Editing an antibody Fv against SulA

The starting design is an antibody Fv modelled against the cell division inhibitor SulA from Alkalimonas.

Target sequence: MSSPQSRKQTSMNISNQPGLHYCLPSAEQQESRYLHELLQQQQHAKGWTLILAPETTSLKVLADMEVFQQSRTLLIHRKQIQDLAGTLKKAILAGTCSCIINFAELTDLQQTHELSLLAESCGCAVYCFTTNTSWCH

Starting design: VH: EVQLVESGGGLVKPGGSLKLSCAASGFNFENSIMSWVRQTPEKRLEWVAMIFFFGLGKYYPDSVKGRFTISRDNAKNTLYLQMSSLRSEDTAMYYCARERRPPEFDYWGQGTLVTVSA VL: DIQMTQSPASQSASLGESVTITCLASQTNSNSAAWYQQKPGKSPQLLIYADDELADGVPSRFSGSGSGTKFSFKISSLQAEDFVSYYCQQHRGSTTTFGGGTKLEIK

Predicted structure:
């Protein structure tokens, strides 16, 4: 019989469709489960998983995950980013990432909409783990 | 057709510096992940640097971290490897390589030889 | 950094025979291996990616398989041009590692 935690993770309904997805976990345990499920989905993907601007706490959680250690991941630290929307646009256009896990905040609604359309057209799933005012549109 | 042409290899003394170049053509260079891979005299292949598309990130193994710097000039379609504090174990044929999707090296240059000896 | 153990380091075989080369990773990696051929004086050339996918233009006598930490590469019905060197490759995180190589020699 599967554990209640296993059922709860599968009930989070993580979409793998191209586009922007907003991940609003209410607690660190939910974030950890969400990240684990995402990385499980990406283990057999044919592209890189890009980790963009993770917080120190998120990095510690990821470092302890065997699925993360196994994954084909690229990491861009927050301090390396001068223009988040531009960085996301370039990563999506490059076509080498099937999945982007973004921890940086998107604050411009116009840019966020443009990025969502771009991700859809390029076949890239972008998962945003930040406070998000743009997802209401 | 995809072409990668390395240059800048040569003889250098331990502790010295050398800058390698790789001229790329036949593909969208700025959108590509590029790497340097070296082959030692013992014929071992060793990855030594990777630069993300558009220059977004750079990665190195522990053996060269702090001594080697990968860079790119997307306007000139050129990849670079700046090597400093060179050691005899850095003697190798240096290849530039394009990573495909999924990330495997589908095109390689012919290499440029670096010899580090007193 | 991940250690990759490729075996054998050298193998003799006759035309028409089959050979198998293996790579063992010190830890579980991306569950995906690539295999390269290198002719004397030339750069490596991709043969197999994603464990068992043939690169464009690669003859079907080449095949790959693997799971976990063990990955295999097989050449069926050896041709004269196949007696060269072969390397495996694996990723873990953002780093990549090659096997030590296998030189295939004609008897």

Binder residues carry H: or L: for the heavy or light chain and are numbered sequentially along each; residues without a prefix are the target's. All structures and changes in binding described here are computed, not measured.

The heavy chain covers a hydrophobic patch on the target's strands. H:I33 and H:M50 lie against W48, H:F52 against L74 and I76, and H:F53 reaches the helix bearing A91 and A94. Beside this patch, H:P103 and L:H91 both meet W48 and R72. The light chain follows the stretch from Q69 to T73, where L:G93 makes backbone hydrogen bonds. Salt bridges include H:E104 with R72 and L:E53 with K46. Each round edits the baseline, the best design so far.

Round 1 tries H:N31K in CDR-H1, where the asparagine rests against A94. The edit is predicted to be neutral. Lysine only grazes A94, and H:F52 loses touch with C97, so this peripheral contact seems to matter little. The baseline stays.

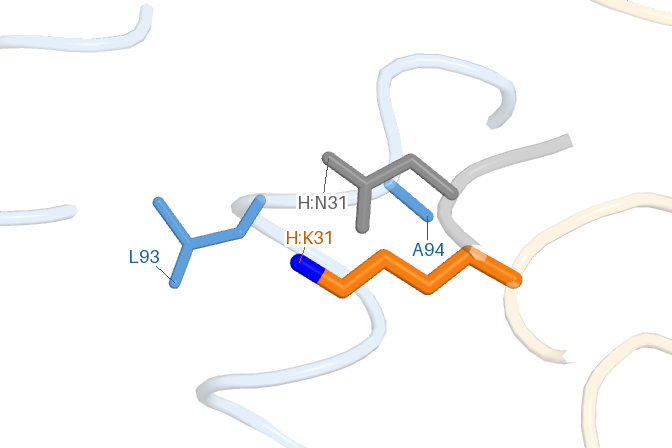
H:N31K near L93 and A94, with the old side chain gray, the new one orange and target residues blue. Each close-up shows one of several predicted models, with close polar atoms joined by dashes; a bond that most other predictions lack is treated as absent in the text.

Round 2 makes H:L56I, changing a CDR-H2 leucine that leans on I76. It ranks about level with the baseline and is not kept. Isoleucine holds I76 and adds Q80, while H:E30 and H:N31 pick up K90 and H:I33 loses W48. Either aliphatic shape apparently serves here.

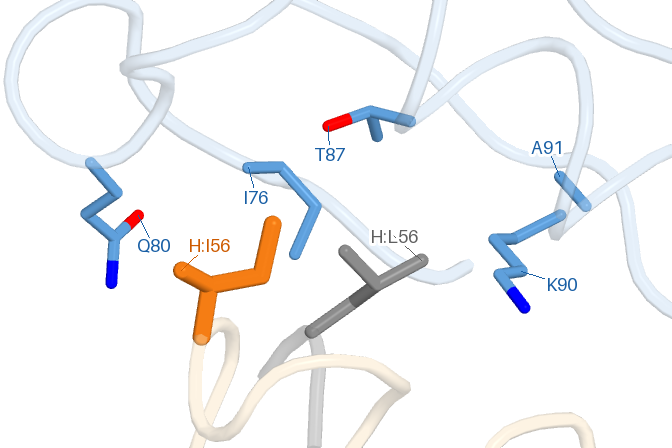
H:L56I with I76, Q80, T87, K90 and A91.

Round 3 replaces that same neighbour of I76 with arginine, H:L56R. This ranks far worse. The arginine leaves I76 for Q80 and Q82, hydrogen bonding to the latter, and the pose shifts, costing contacts with W48 and C97. A long, charged side chain probably fits poorly at a hydrophobic edge that accepts leucine or isoleucine.

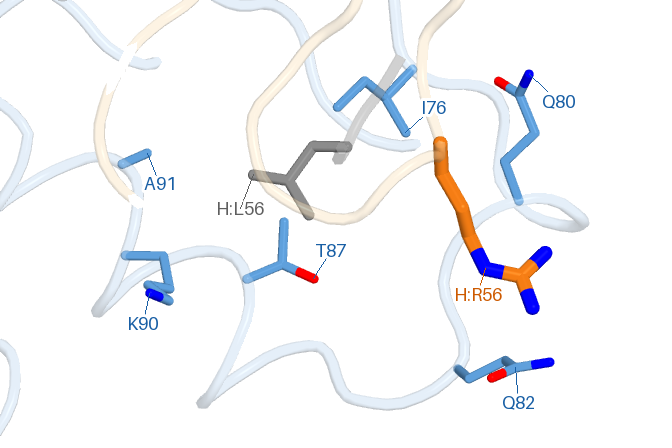
H:L56R with I76, Q80, Q82, T87, K90 and A91.

Round 4, H:E104Y/L:E53Y, replaces the glutamates paired with R72 and K46, respectively. The predicted effect is negative. H:Y104 hardly reaches R72, although L:Y53 lies along K46 and hydrogen bonds to it. Losing charge pairing with these basic residues is the likely cost, but it cannot be assigned to either edit alone.

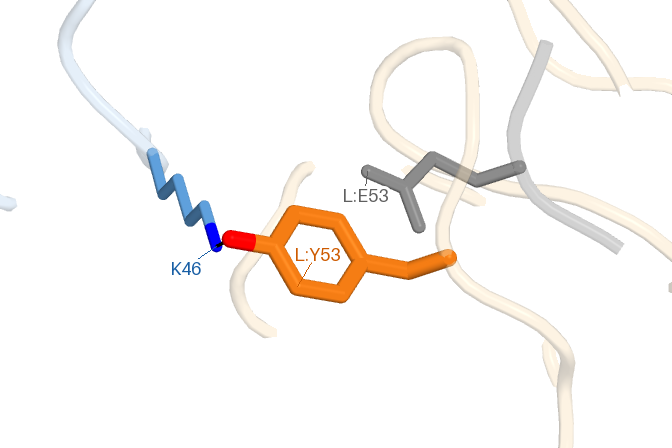
L:E53Y beside K46.

Round 5 tests L:S94R in CDR-L3, where the serine just brushes W48, T73 and L74. The prediction is essentially unchanged. Arginine contacts T73 and hydrogen bonds to it, but the backbone bond from L:G93 to T73 disappears, as does the contact of H:I33 with W48. Gains and losses may cancel.

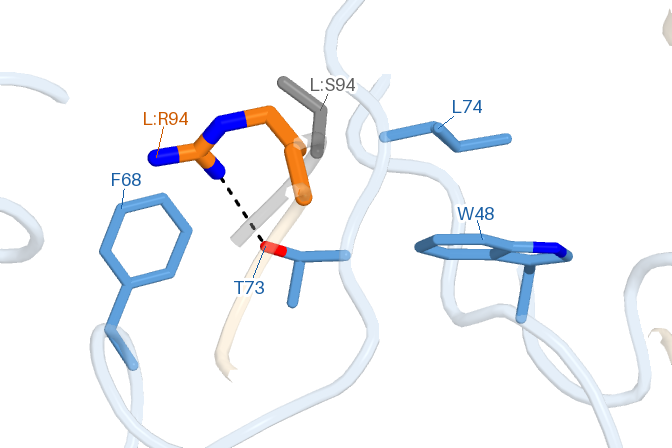
L:S94R with W48, F68, T73 and L74.

Round 6 puts a hydrophobic side chain at that lightly engaged position, L:S94I. It comes out even in the prediction. Isoleucine settles against W48 and L74, but L:G93 again loses its bond to T73. Both larger residues seem to buy side-chain contact at the backbone's expense, and the starting design remains the baseline.

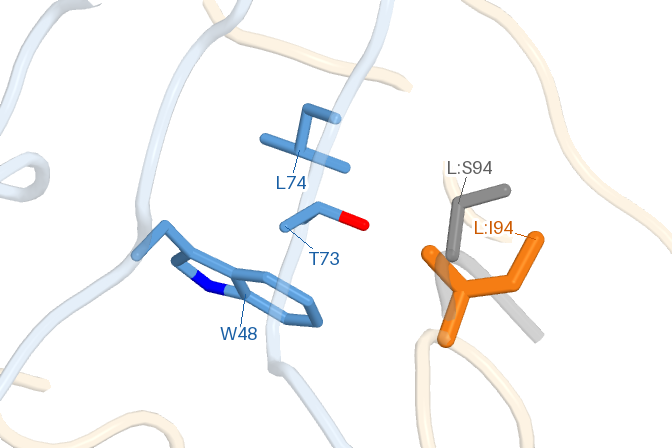
L:S94I with W48, T73 and L74.

Round 7 combines H:I33M/L:S32D. The isoleucine touches W48 and T96, and the serine hydrogen bonds to R72. The pair is predicted to be beneficial and becomes the baseline. Methionine keeps both contacts and extends to L74, whereas the aspartate finds no lasting partner. H:R101 gains a bond to the K46 backbone, and H:F52 loses L50 and C97. Fuller coverage of the patch or extra negative charge near R72 could help; this round cannot separate them.

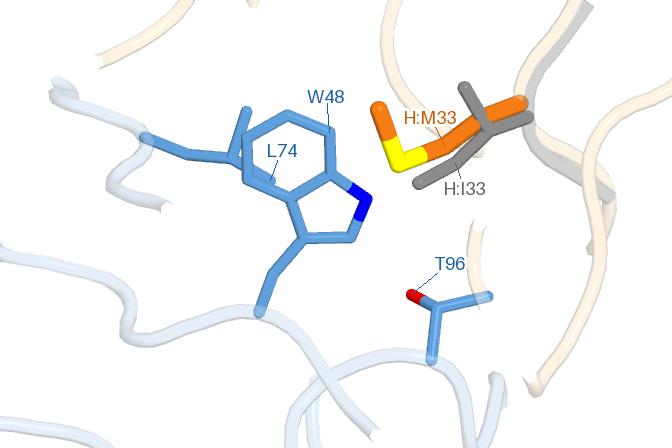
H:I33M with W48, L74 and T96.

Round 8 makes H:G57A at a CDR-H2 glycine with no persistent target contact. The design comes out behind in the prediction. Alanine only skims L75, I76 and Q80, and among other small changes H:F53 loses C97. The loop may need glycine's backbone freedom, or have little room for a methyl group.

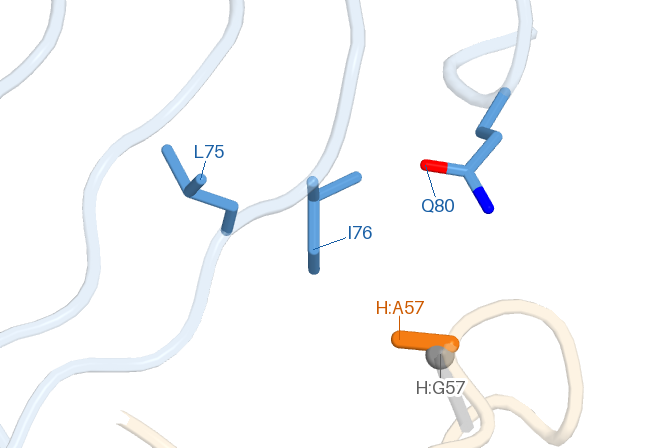
H:G57A near L75, I76 and Q80.

Round 9 tries L:R92K, where the CDR-L3 arginine lies against Q69 and Q70. The edit is predicted to be strongly deleterious. Lysine makes only glancing contact with Q69 and S71, despite new heavy-chain contacts with L50 and K90. Since the charge is preserved, arginine's reach and broad, flat guanidinium group are probably what suit these glutamines.

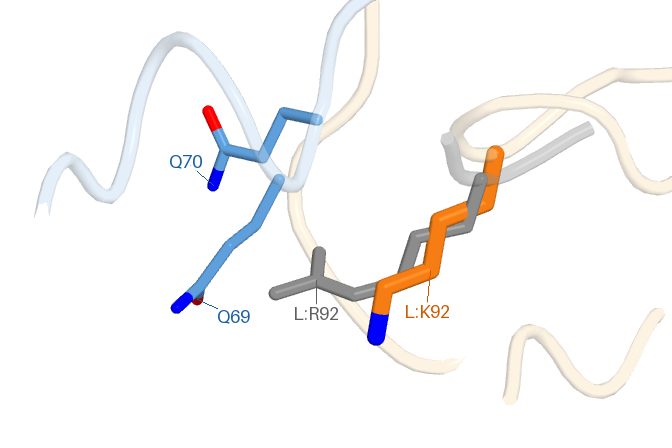
L:R92K with Q69 and Q70.

Round 10 pairs H:F54D/L:G93T. The phenylalanine rests on K90, and the glycine bonds backbone to backbone with Q69, S71 and T73. The predicted effect is negligible, so neither is kept. Aspartate sits only loosely near T87 and K90, forming no salt bridge. Threonine retains the backbone link to S71, gives up the others, and adds contacts with F68 and Q69 and hydrogen bonds to the F68 and S71 backbone. Both edits may be tolerated, or their effects may offset each other.

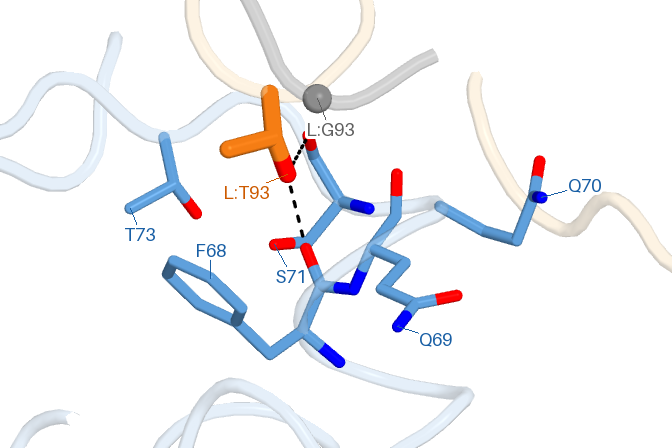
L:G93T with F68, Q69, Q70, S71 and T73.

Round 11 reverses a charge in CDR-H3 with H:R101D. The arginine bonds to the backbone of K46 and G95 and touches T96 and S98. The variant falls far behind in the prediction. Aspartate keeps only T96, the pose shifts, and the light chain loses backbone bonds to Q70 and T73. Backbone carbonyls want a hydrogen-bond donor, which likely explains why a short carboxylate does poorly.

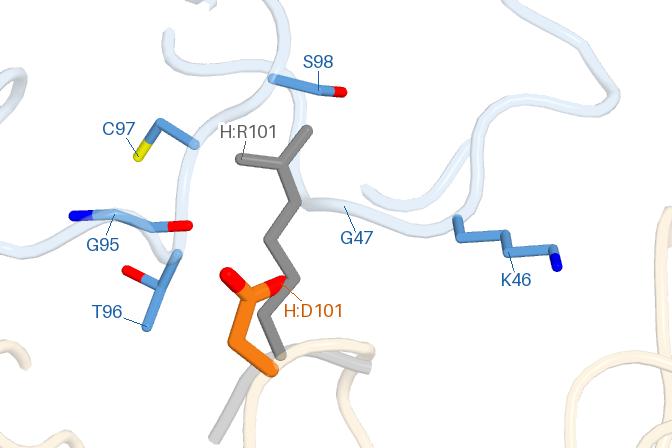
H:R101D with K46, G47, G95, T96, C97 and S98.

Round 12, H:Y59A, trims a CDR-H2 tyrosine that contacts L74 and hydrogen bonds to the L75 backbone. It ranks better and is carried forward. Alanine has no consistent contact, L:T28 takes over from L:S30 in bonding to Q70, and H:R101 loses its bonds to K46 and G95. These contacts do not explain the gain; perhaps removing the ring lets the Fv settle more comfortably.

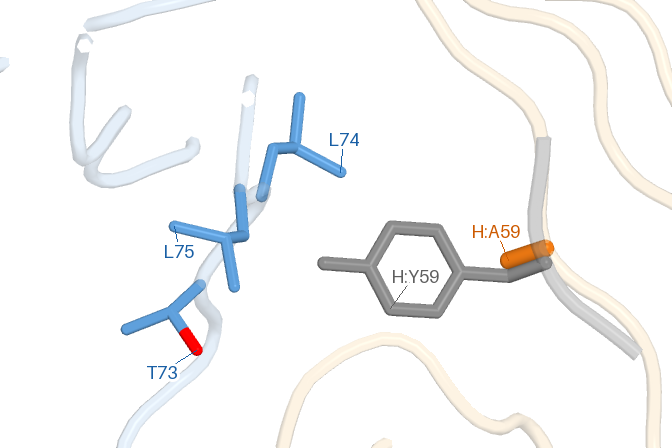
H:Y59A with T73, L74 and L75.

Round 13 is the reversion H:M33I, removing the methionine that spans W48, L74 and T96. The predicted effect is neutral, and methionine stays. Isoleucine touches only W48, while H:F53 picks up T96. Methionine's extra reach thus seems dispensable in this background. That hints at a role for L:S32D in round 7, though it is never tested alone.

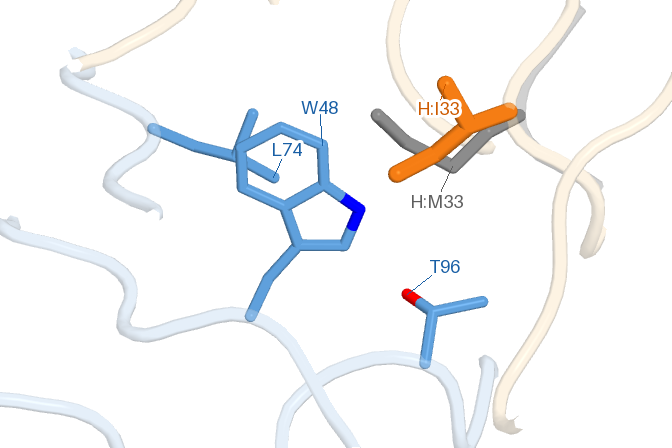
H:M33I with W48, L74 and T96.

Round 14 brings together L:N31W/L:S94I. In this baseline, the CDR-L1 asparagine hydrogen bonds to R72 and to the backbone of Q70 and R72, and the serine makes a backbone bond with T73. The predicted effect is strongly negative. Tryptophan merely grazes Q43 and Q70, isoleucine meets L74, L:H91 loses R72 and L:G93 loses T73. Because L:S94I was neutral on an earlier baseline, suspicion falls mainly on the bulky ring displacing asparagine's polar network.

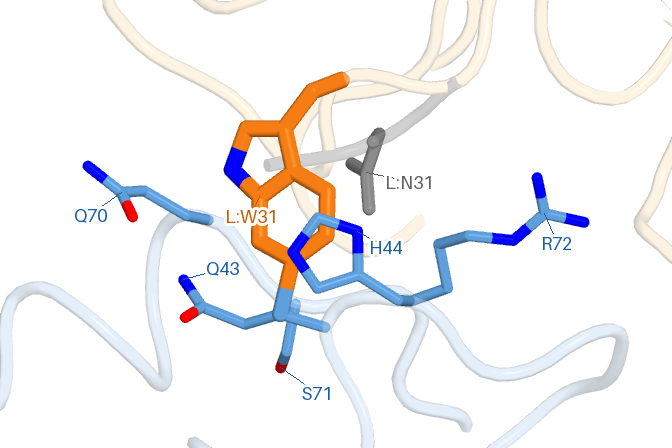
L:N31W with Q43, H44, Q70, S71 and R72.

Round 15 makes H:R101K, at an arginine that by now only brushes K46. It comes out ahead in the prediction and is kept. Lysine hydrogen bonds to the A94 backbone, while H:M50 gains L74, H:F53 gains T96 and H:L56 loses I76. Together with the aspartate result, this suggests the position wants a positively charged donor, with lysine better placed to reach a carbonyl in this pose.

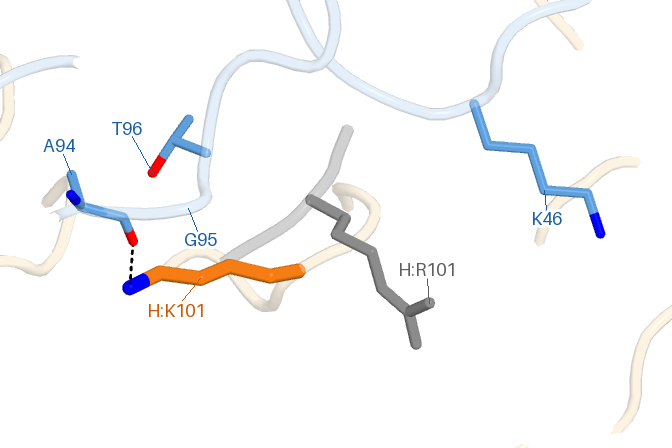
H:R101K with K46, A94, G95 and T96.

The best design overall carries H:I33M/H:Y59A/H:R101K/L:S32D. It ranks far better than the start in predicted binding, and its interface is modelled with confidence.

Final design: VH: EVQLVESGGGLVKPGGSLKLSCAASGFNFENSMMSWVRQTPEKRLEWVAMIFFFGLGKAYPDSVKGRFTISRDNAKNTLYLQMSSLRSEDTAMYYCARERKPPEFDYWGQGTLVTVSA VL: DIQMTQSPASQSASLGESVTITCLASQTNSNDAAWYQQKPGKSPQLLIYADDELADGVPSRFSGSGSGTKFSFKISSLQAEDFVSYYCQQHRGSTTTFGGGTKLEIK

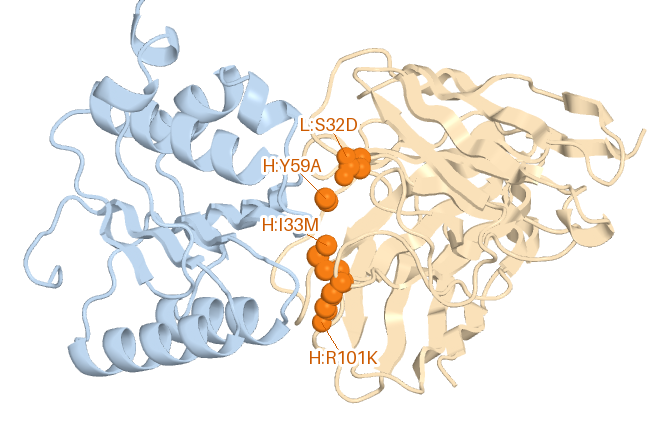
The final complex, with the target pale blue, the binder pale orange and the side chains that differ from the start as orange spheres.

For this target, the predictions favor hydrophobic cover over W48, L74, I76 and the surface from A91 to C97. Methionine or isoleucine at H:33 supplies it, alongside the untested H:M50, H:F52 and H:F53, with H:P103 and L:H91 spanning W48 and R72. Nearby they favor an aliphatic residue at H:56, glycine at H:57 and alanine over tyrosine at H:59.

Around the rim, they favor lysine at H:101 facing backbone carbonyls, arginine at L:92 against Q69, probably asparagine at L:31 beside Q70, and acidic partners for R72 and K46 at H:104 and L:53. L:G93 anchors the S71 to T73 backbone, and enlarging L:S94 brings no predicted gain. They argue against arginine at H:56, aspartate at H:101, lysine at L:92, exchanging both glutamates for tyrosine and, probably, a bulky aromatic at L:31.